# A helical minibinder against a Eubacteriales phosphoprotein phosphatase

Target, a phosphoprotein phosphatase from Eubacteriales: MKTFVIGDTHGCFGEFEDLMTKLGPNLKSDKLIMLGDYIDRGPQSWEMLQEIIHLHETYGESHVILLRGNHEQMAIDFLLSQENSFLFNGGNETLTSLKRHNGSLEHYLDFFTNMALYHEDEDFIYVHGGIEPGVSMPNQKQEVMLWIRDEFYGYPNTTGKTVIFGHTPTLFINNGHTPIRMHNNYALDTGCVYGGCLSALEIDQGQISHVYQIESKRASLRIA

Starting binder, 63 residues: MIVELVKKIYKLMKKIFKLEAKLKSDDNNEKERLRLYYQIDQLEAELQKLRFKFKREKEKEKQ

The site runs from target F88, N89 and E93, past R41, R149, F172 and Y194, to a stretch around W147 and the acidic D150 and E151. The target's C-terminal segment, including R218 and I223, borders it. The binder lays its second helix across this surface, while E20, L23 and K24 of its first helix meet target F88.

All structures are computed, and every gain, loss or preservation of binding is a prediction, not a measurement. Each mutant is built on the reference, the best design so far, and compared with it. The starting binder is the first reference.

## The middle of the second helix

Y37R + Q48A sharply reduces predicted binding. In the reference, binder Y37 lies against target R41, N89 and G90 and hydrogen-bonds to E93, while binder Q48 rests on target W147. The mutant cannot be placed on the target with confidence, so its contacts are unknown. An arginine next to target R41 may be repelled, but the two mutations cannot be separated.

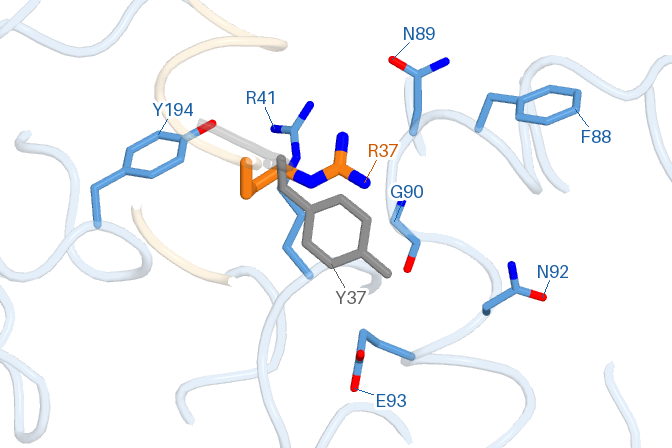
Binder Y37R near target R41, N89, G90 and E93, with the old side chain in gray, the new one in orange and target residues in blue. Here and below, any dashes link polar atoms that lie close in one sampled model; the description keeps to bonds found in a majority of the models.

R35L + Y37H + D41I is predicted to impair binding severely. Binder D41 forms salt bridges with target R41 and R149 and a hydrogen bond with Y194. Isoleucine stays in that space but can make none of these bonds. Binder H37 retains only target R41, and L35 gives up the hydrogen bond to the backbone of target R222. Leaving the target's arginines without an acidic partner is probably part of the cost.

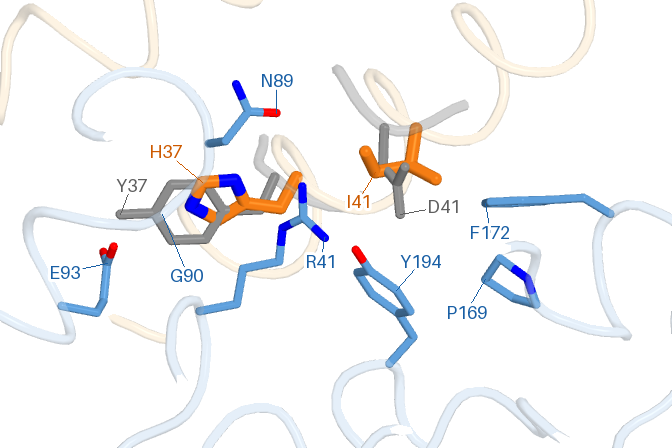
Binder Y37H and D41I among target R41, N89, E93, F172 and Y194.

With L23T + R35D + D41W, predicted binding falls steeply. Binder W41 touches target R149, T168, P169 and F172, but the aspartate's salt bridges and hydrogen bond are gone. Binder T23 loses steady contact with target F88, and D35 only grazes target I223. A large ring seems a poor substitute for charge at position 41, although the other losses may contribute.

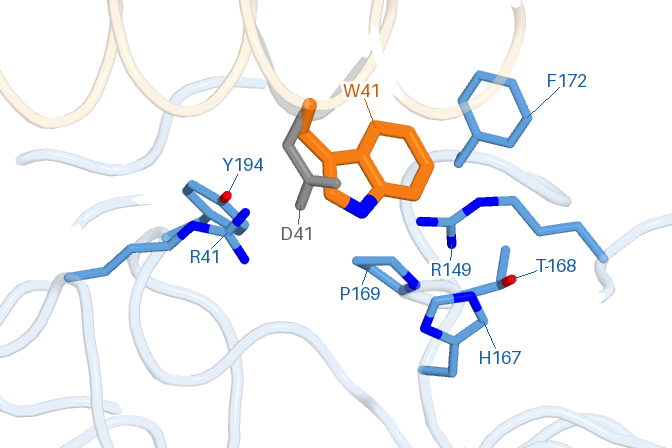
Binder D41W beside target R41, R149, T168, P169 and F172.

## The flanks of the second helix

L34Y + K49E greatly reduces predicted binding. Binder L34 sits among target R41, R218 and I223. Tyrosine adds hydrogen bonds to R218 and the R41 backbone but leaves I223. Farther along, binder K49 pairs with target D150, and glutamate turns that attraction into a meeting of like charges. Repulsion is a plausible cause, as is the extra bulk at position 34.

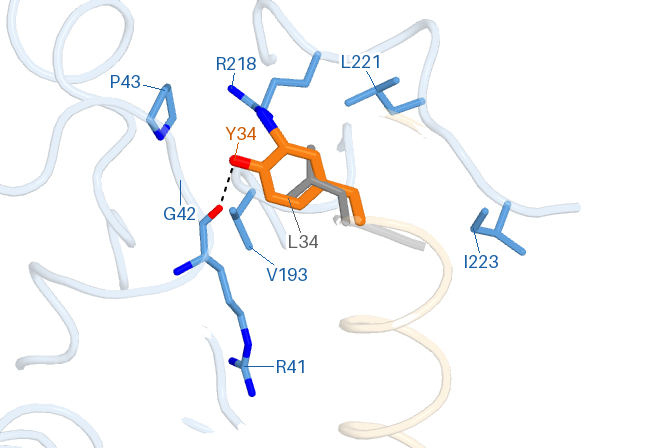
Binder L34Y near target R41, R218 and I223.

A45W + Q48F is predicted to impair binding. Binder W45 keeps the alanine's contacts with target R149 and F172 and adds a hydrogen bond to D150, while binder F48 covers target W147 and I148. However, binder D41 loses its packing against target R41 and Y194, and binder L34 leaves target I223. The two rings may prop the helix away from its other partners.

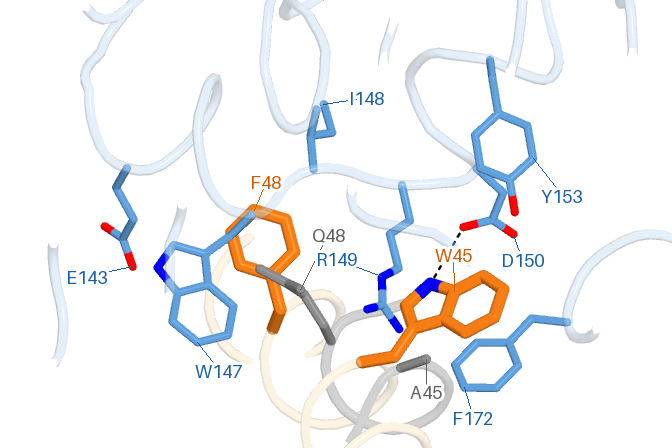
Binder A45W and Q48F facing target W147, I148, R149, D150 and F172.

## Aromatic contacts on both sides

For E20W + Y37Q, predicted binding is reduced. Binder W20 meets target F88, as the glutamate does. Binder Q37 holds on to target R41 but loses N89, G90 and the hydrogen bond to E93. Tyrosine's flat ring and distal hydroxyl appear to span this patch in a way that neither glutamine nor histidine does.

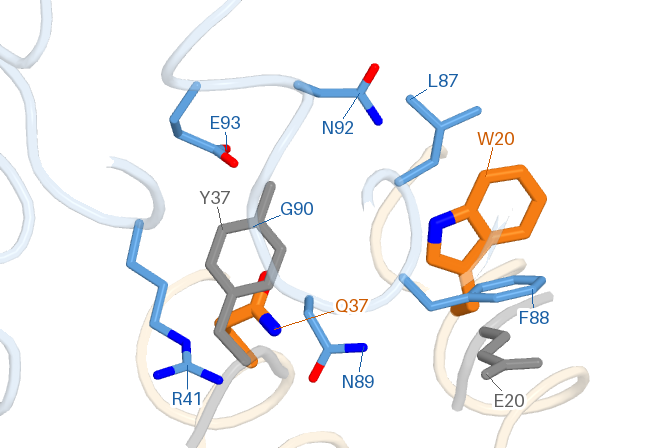
Binder Y37Q and E20W around target R41, F88, N89, G90 and E93.

Y38N + I40V also lowers predicted binding. Binder Y38 fills a largely hydrophobic patch of target L171, F172, Y194, I223 and A224, of which the small, polar asparagine reaches only Y194. Binder position 40 just brushes target F88 and N89 with either side chain, so the lost ring is the likelier cause.

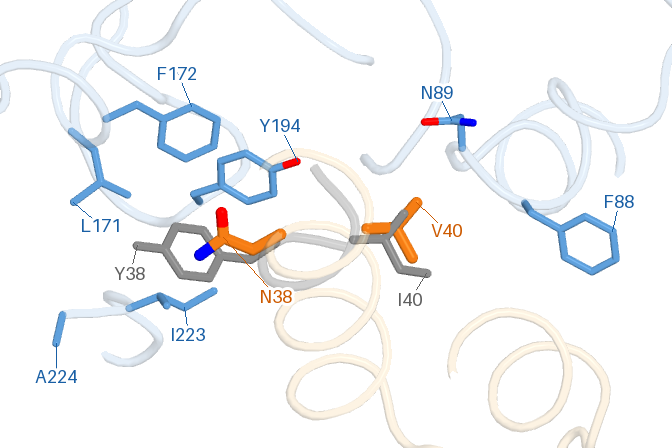
Binder Y38N and I40V with target F88, N89, L171, F172, Y194 and I223.

## Charged and polar contacts

D41E + K49R is predicted to improve binding, and this mutant becomes the reference. Both mutations preserve charge. Binder E41 keeps the salt bridges to target R41 and R149 and the hydrogen bond to Y194, and now touches P169. Binder R49 still pairs with target D150. Elsewhere, binder Y37 gains target F88, while binder Q48 and F52 lose packing against target W147 and I148, respectively. The longer side chains may reach their partners more comfortably, but neither is tested alone.

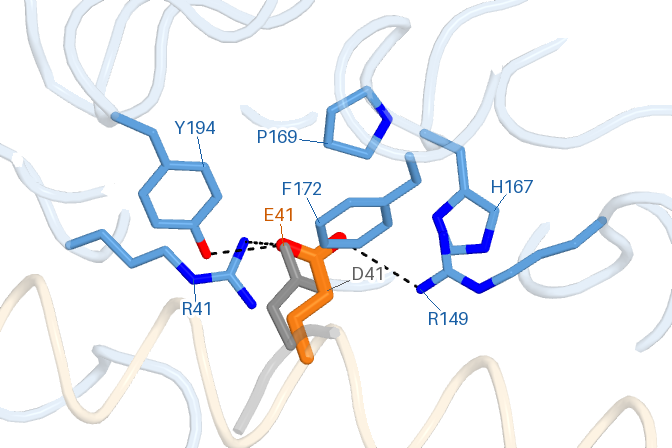
Binder D41E among target R41, R149, P169, F172 and Y194.

E30M + Q42H + R49K reduces predicted binding. Binder position 30 remains marginal, H42 touches target F172 as the glutamine does, and K49 keeps the bridge to target D150. These similar contacts do not explain the result. Small losses appear elsewhere, between binder L34, R35 and Y38 and the target's C-terminal segment.

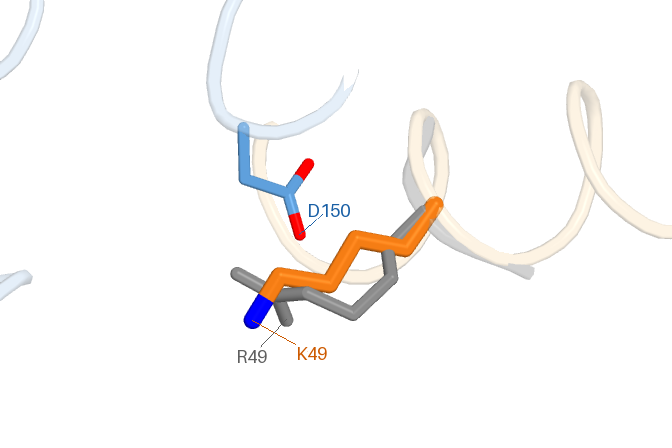
Binder R49K beside target D150.

After E20R + E30N + R35K, predicted binding is essentially unchanged, and the reference stays. Binder R20 still meets target F88 despite the reversed charge, and N30 remains peripheral. Binder K35 rests against target I223 without the arginine's hydrogen bonds to the backbone of R222 and I223, suggesting that those bonds are dispensable here.

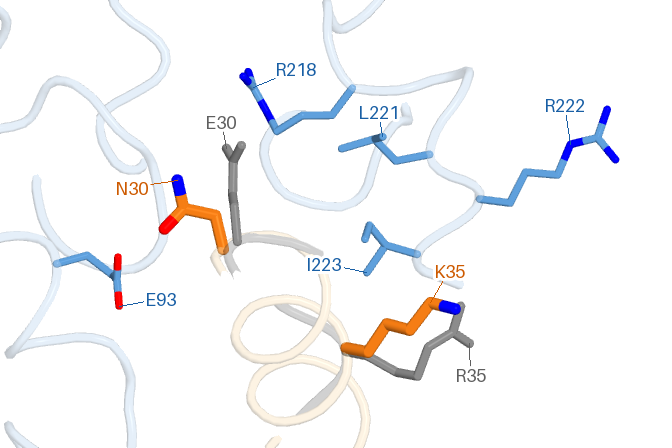
Binder R35K and E30N with target E93, R218, L221, R222 and I223.

E20K + E30P + E44Q likewise leaves predicted binding about level and is not kept. Binder K20 touches target F88, P30 has no lasting target contact, and Q44 skims target N89 as the glutamate does. Position 20 may use the aliphatic stem of its side chain more than the charged tip.

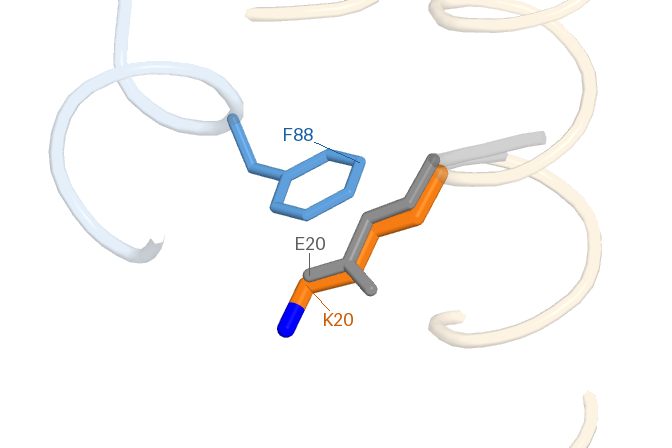
Binder E20K next to target F88.

E41I + R49N brings a large drop in predicted binding. Binder I41 touches target R41 and Y194 but forms no salt bridges, and N49 replaces the bridge to target D150 with a hydrogen bond. The whole binder shifts, and its E20 and L23 come off target F88. Every mutant lacking an acid at binder position 41 fares much worse, which suggests an anchoring role, although each carries other mutations.

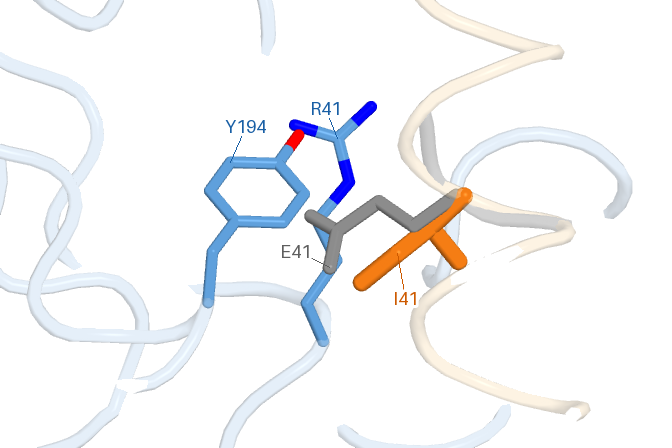
Binder E41I near target R41 and Y194, with the old binder laid onto the new pose.

## The edge near target R218

L34F + I40M + R49Y is predicted to impair binding heavily. Binder F34 makes only glancing contact with target V193, Y194, R218 and I223, where leucine sits snugly against R41, R218 and I223. Binder M40 gains target F88, and Y49 trades the salt bridge to target D150 for contact with E151. The new contacts apparently do not make up for the lost ones.

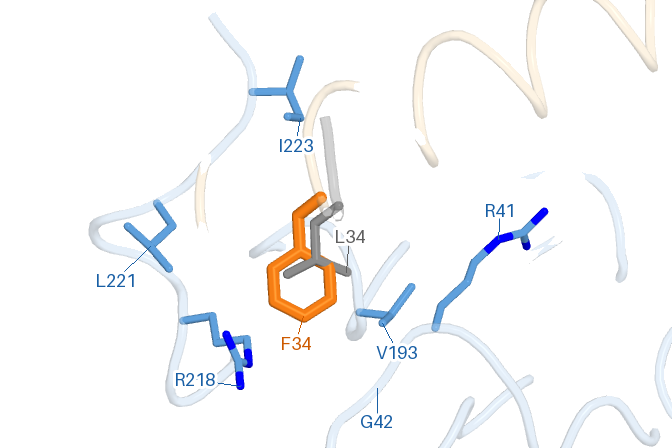
Binder L34F among target R41, V193, R218 and I223.

With E20M + L34D + Q48D, predicted binding is reduced. Binder D34 forms a salt bridge with target R218 but gives up the leucine's packing. Binder D48 exchanges a hydrogen bond to the backbone of target W147 for a bridge to R149, and M20 stays on target F88. New charge pairs are thus no guarantee of a gain, perhaps because exposed ones compete with water.

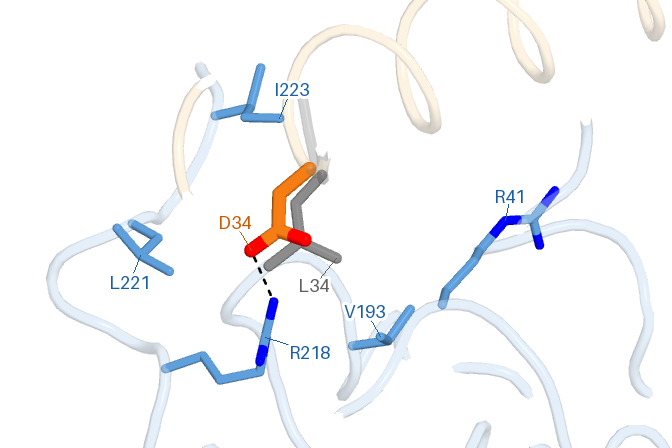
Binder L34D near target R41, R218 and I223.

## The surface around target W147 and the rim

A45S + Q48T lowers predicted binding. Binder S45 adds a hydrogen bond to target R149, and T48 leans on target W147 instead of bonding to its backbone. Meanwhile, binder R49 loses its bridge to target D150, and binder L34 leaves target R41. Those indirect losses may outweigh the new bond, and serine is also less favorable in a helix than alanine.

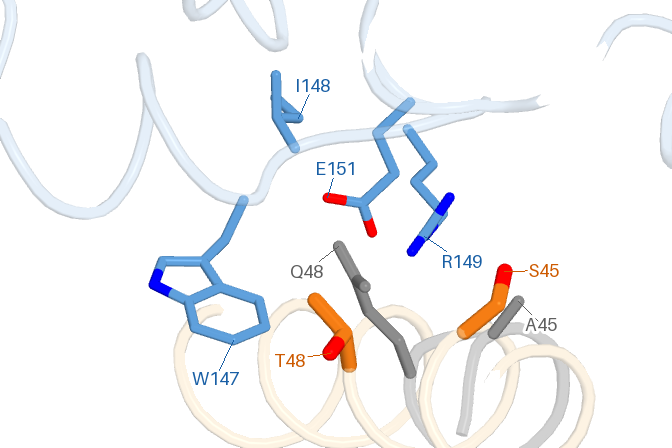
Binder Q48T and A45S facing target W147, I148, R149 and E151.

Q48T + R49W + F52Y improves predicted binding and becomes the reference. Binder T48 again leans on target W147. Binder W49 gives up the bridge to target D150 and spreads over E132, I148 and E151. Binder Y52, whose predecessor touches target E151, lies against E132, K141, E143 and V144 and hydrogen-bonds to E132.

At the other end of the helix, binder E30 and K31 gain target L221 and the R222 backbone, respectively, while binder L34 moves from target R41 and R218 toward Y194. Q48T also occurs in the preceding mutant, so the broad coverage by the two aromatic residues is the more plausible source of the gain, though no mutation is isolated. A positive charge at position 49 is evidently not required.

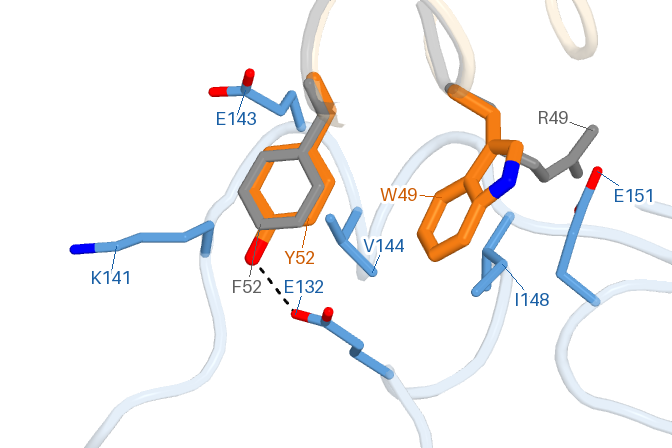
Binder F52Y and R49W against target E132, K141, E143, V144, I148 and E151, with the old binder laid onto the new pose.

E20I + R56K makes no appreciable difference to predicted binding and is not carried forward. Binder I20 keeps the contact with target F88, and K56 preserves the salt bridge that R56 now makes with target E132. Each replacement appears to do the same job as the original.

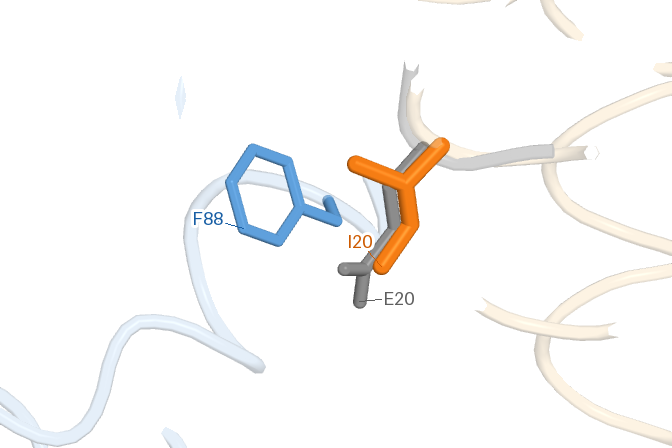
Binder E20I next to target F88.

## The resulting complex

The best design is the Q48T + R49W + F52Y mutant, which differs from the start by D41E + Q48T + K49W + F52Y. Its predicted binding is improved over the start, and its interface is modelled with confidence.

Final binder: MIVELVKKIYKLMKKIFKLEAKLKSDDNNEKERLRLYYQIEQLEAELTWLRYKFKREKEKEKQ

In this model, binder E41 keeps its bridge to target R41 but now hydrogen-bonds to N70 and H71 and lies near the like-charged target D37. Target R149 takes a hydrogen bond from binder Q42. Binder E44 bonds to target S85 and N89, and binder K55 pairs with target E143.

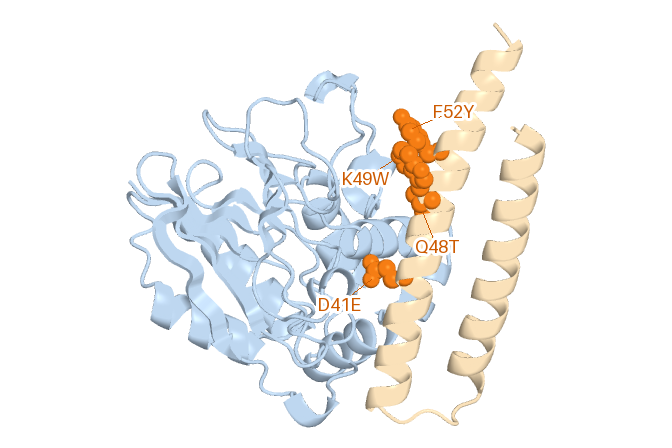
The final complex, with the target in pale blue, the binder in pale orange and the side chains that differ from the start as orange spheres.

## What this target wants

Because mutations are tested in groups, preferences at single positions are inferences. The predictions favor a helix with an acid at binder position 41, facing target R41, with glutamate in the best design. Beside it they favor tyrosine at 37, to span target R41, N89, G90 and E93, and tyrosine at 38, to cover target L171, F172, Y194 and I223. Leucine suits binder position 34, and alanine suits 45.

Toward the binder's C-terminus, the favored combination is T48, W49 and Y52, covering target W147, I148, V144 and E132. Without that combination, a basic residue at 49 paired with target D150 does best. Binder positions 20 and 30 accept varied side chains, and lysine can stand in for arginine at 35 and 56.

The predictions argue against hydrophobic replacements for the acid at binder position 41, loss of either central tyrosine, rings or an acid at 34, paired large rings at 45 and 48, and an acid at 49 facing target D150.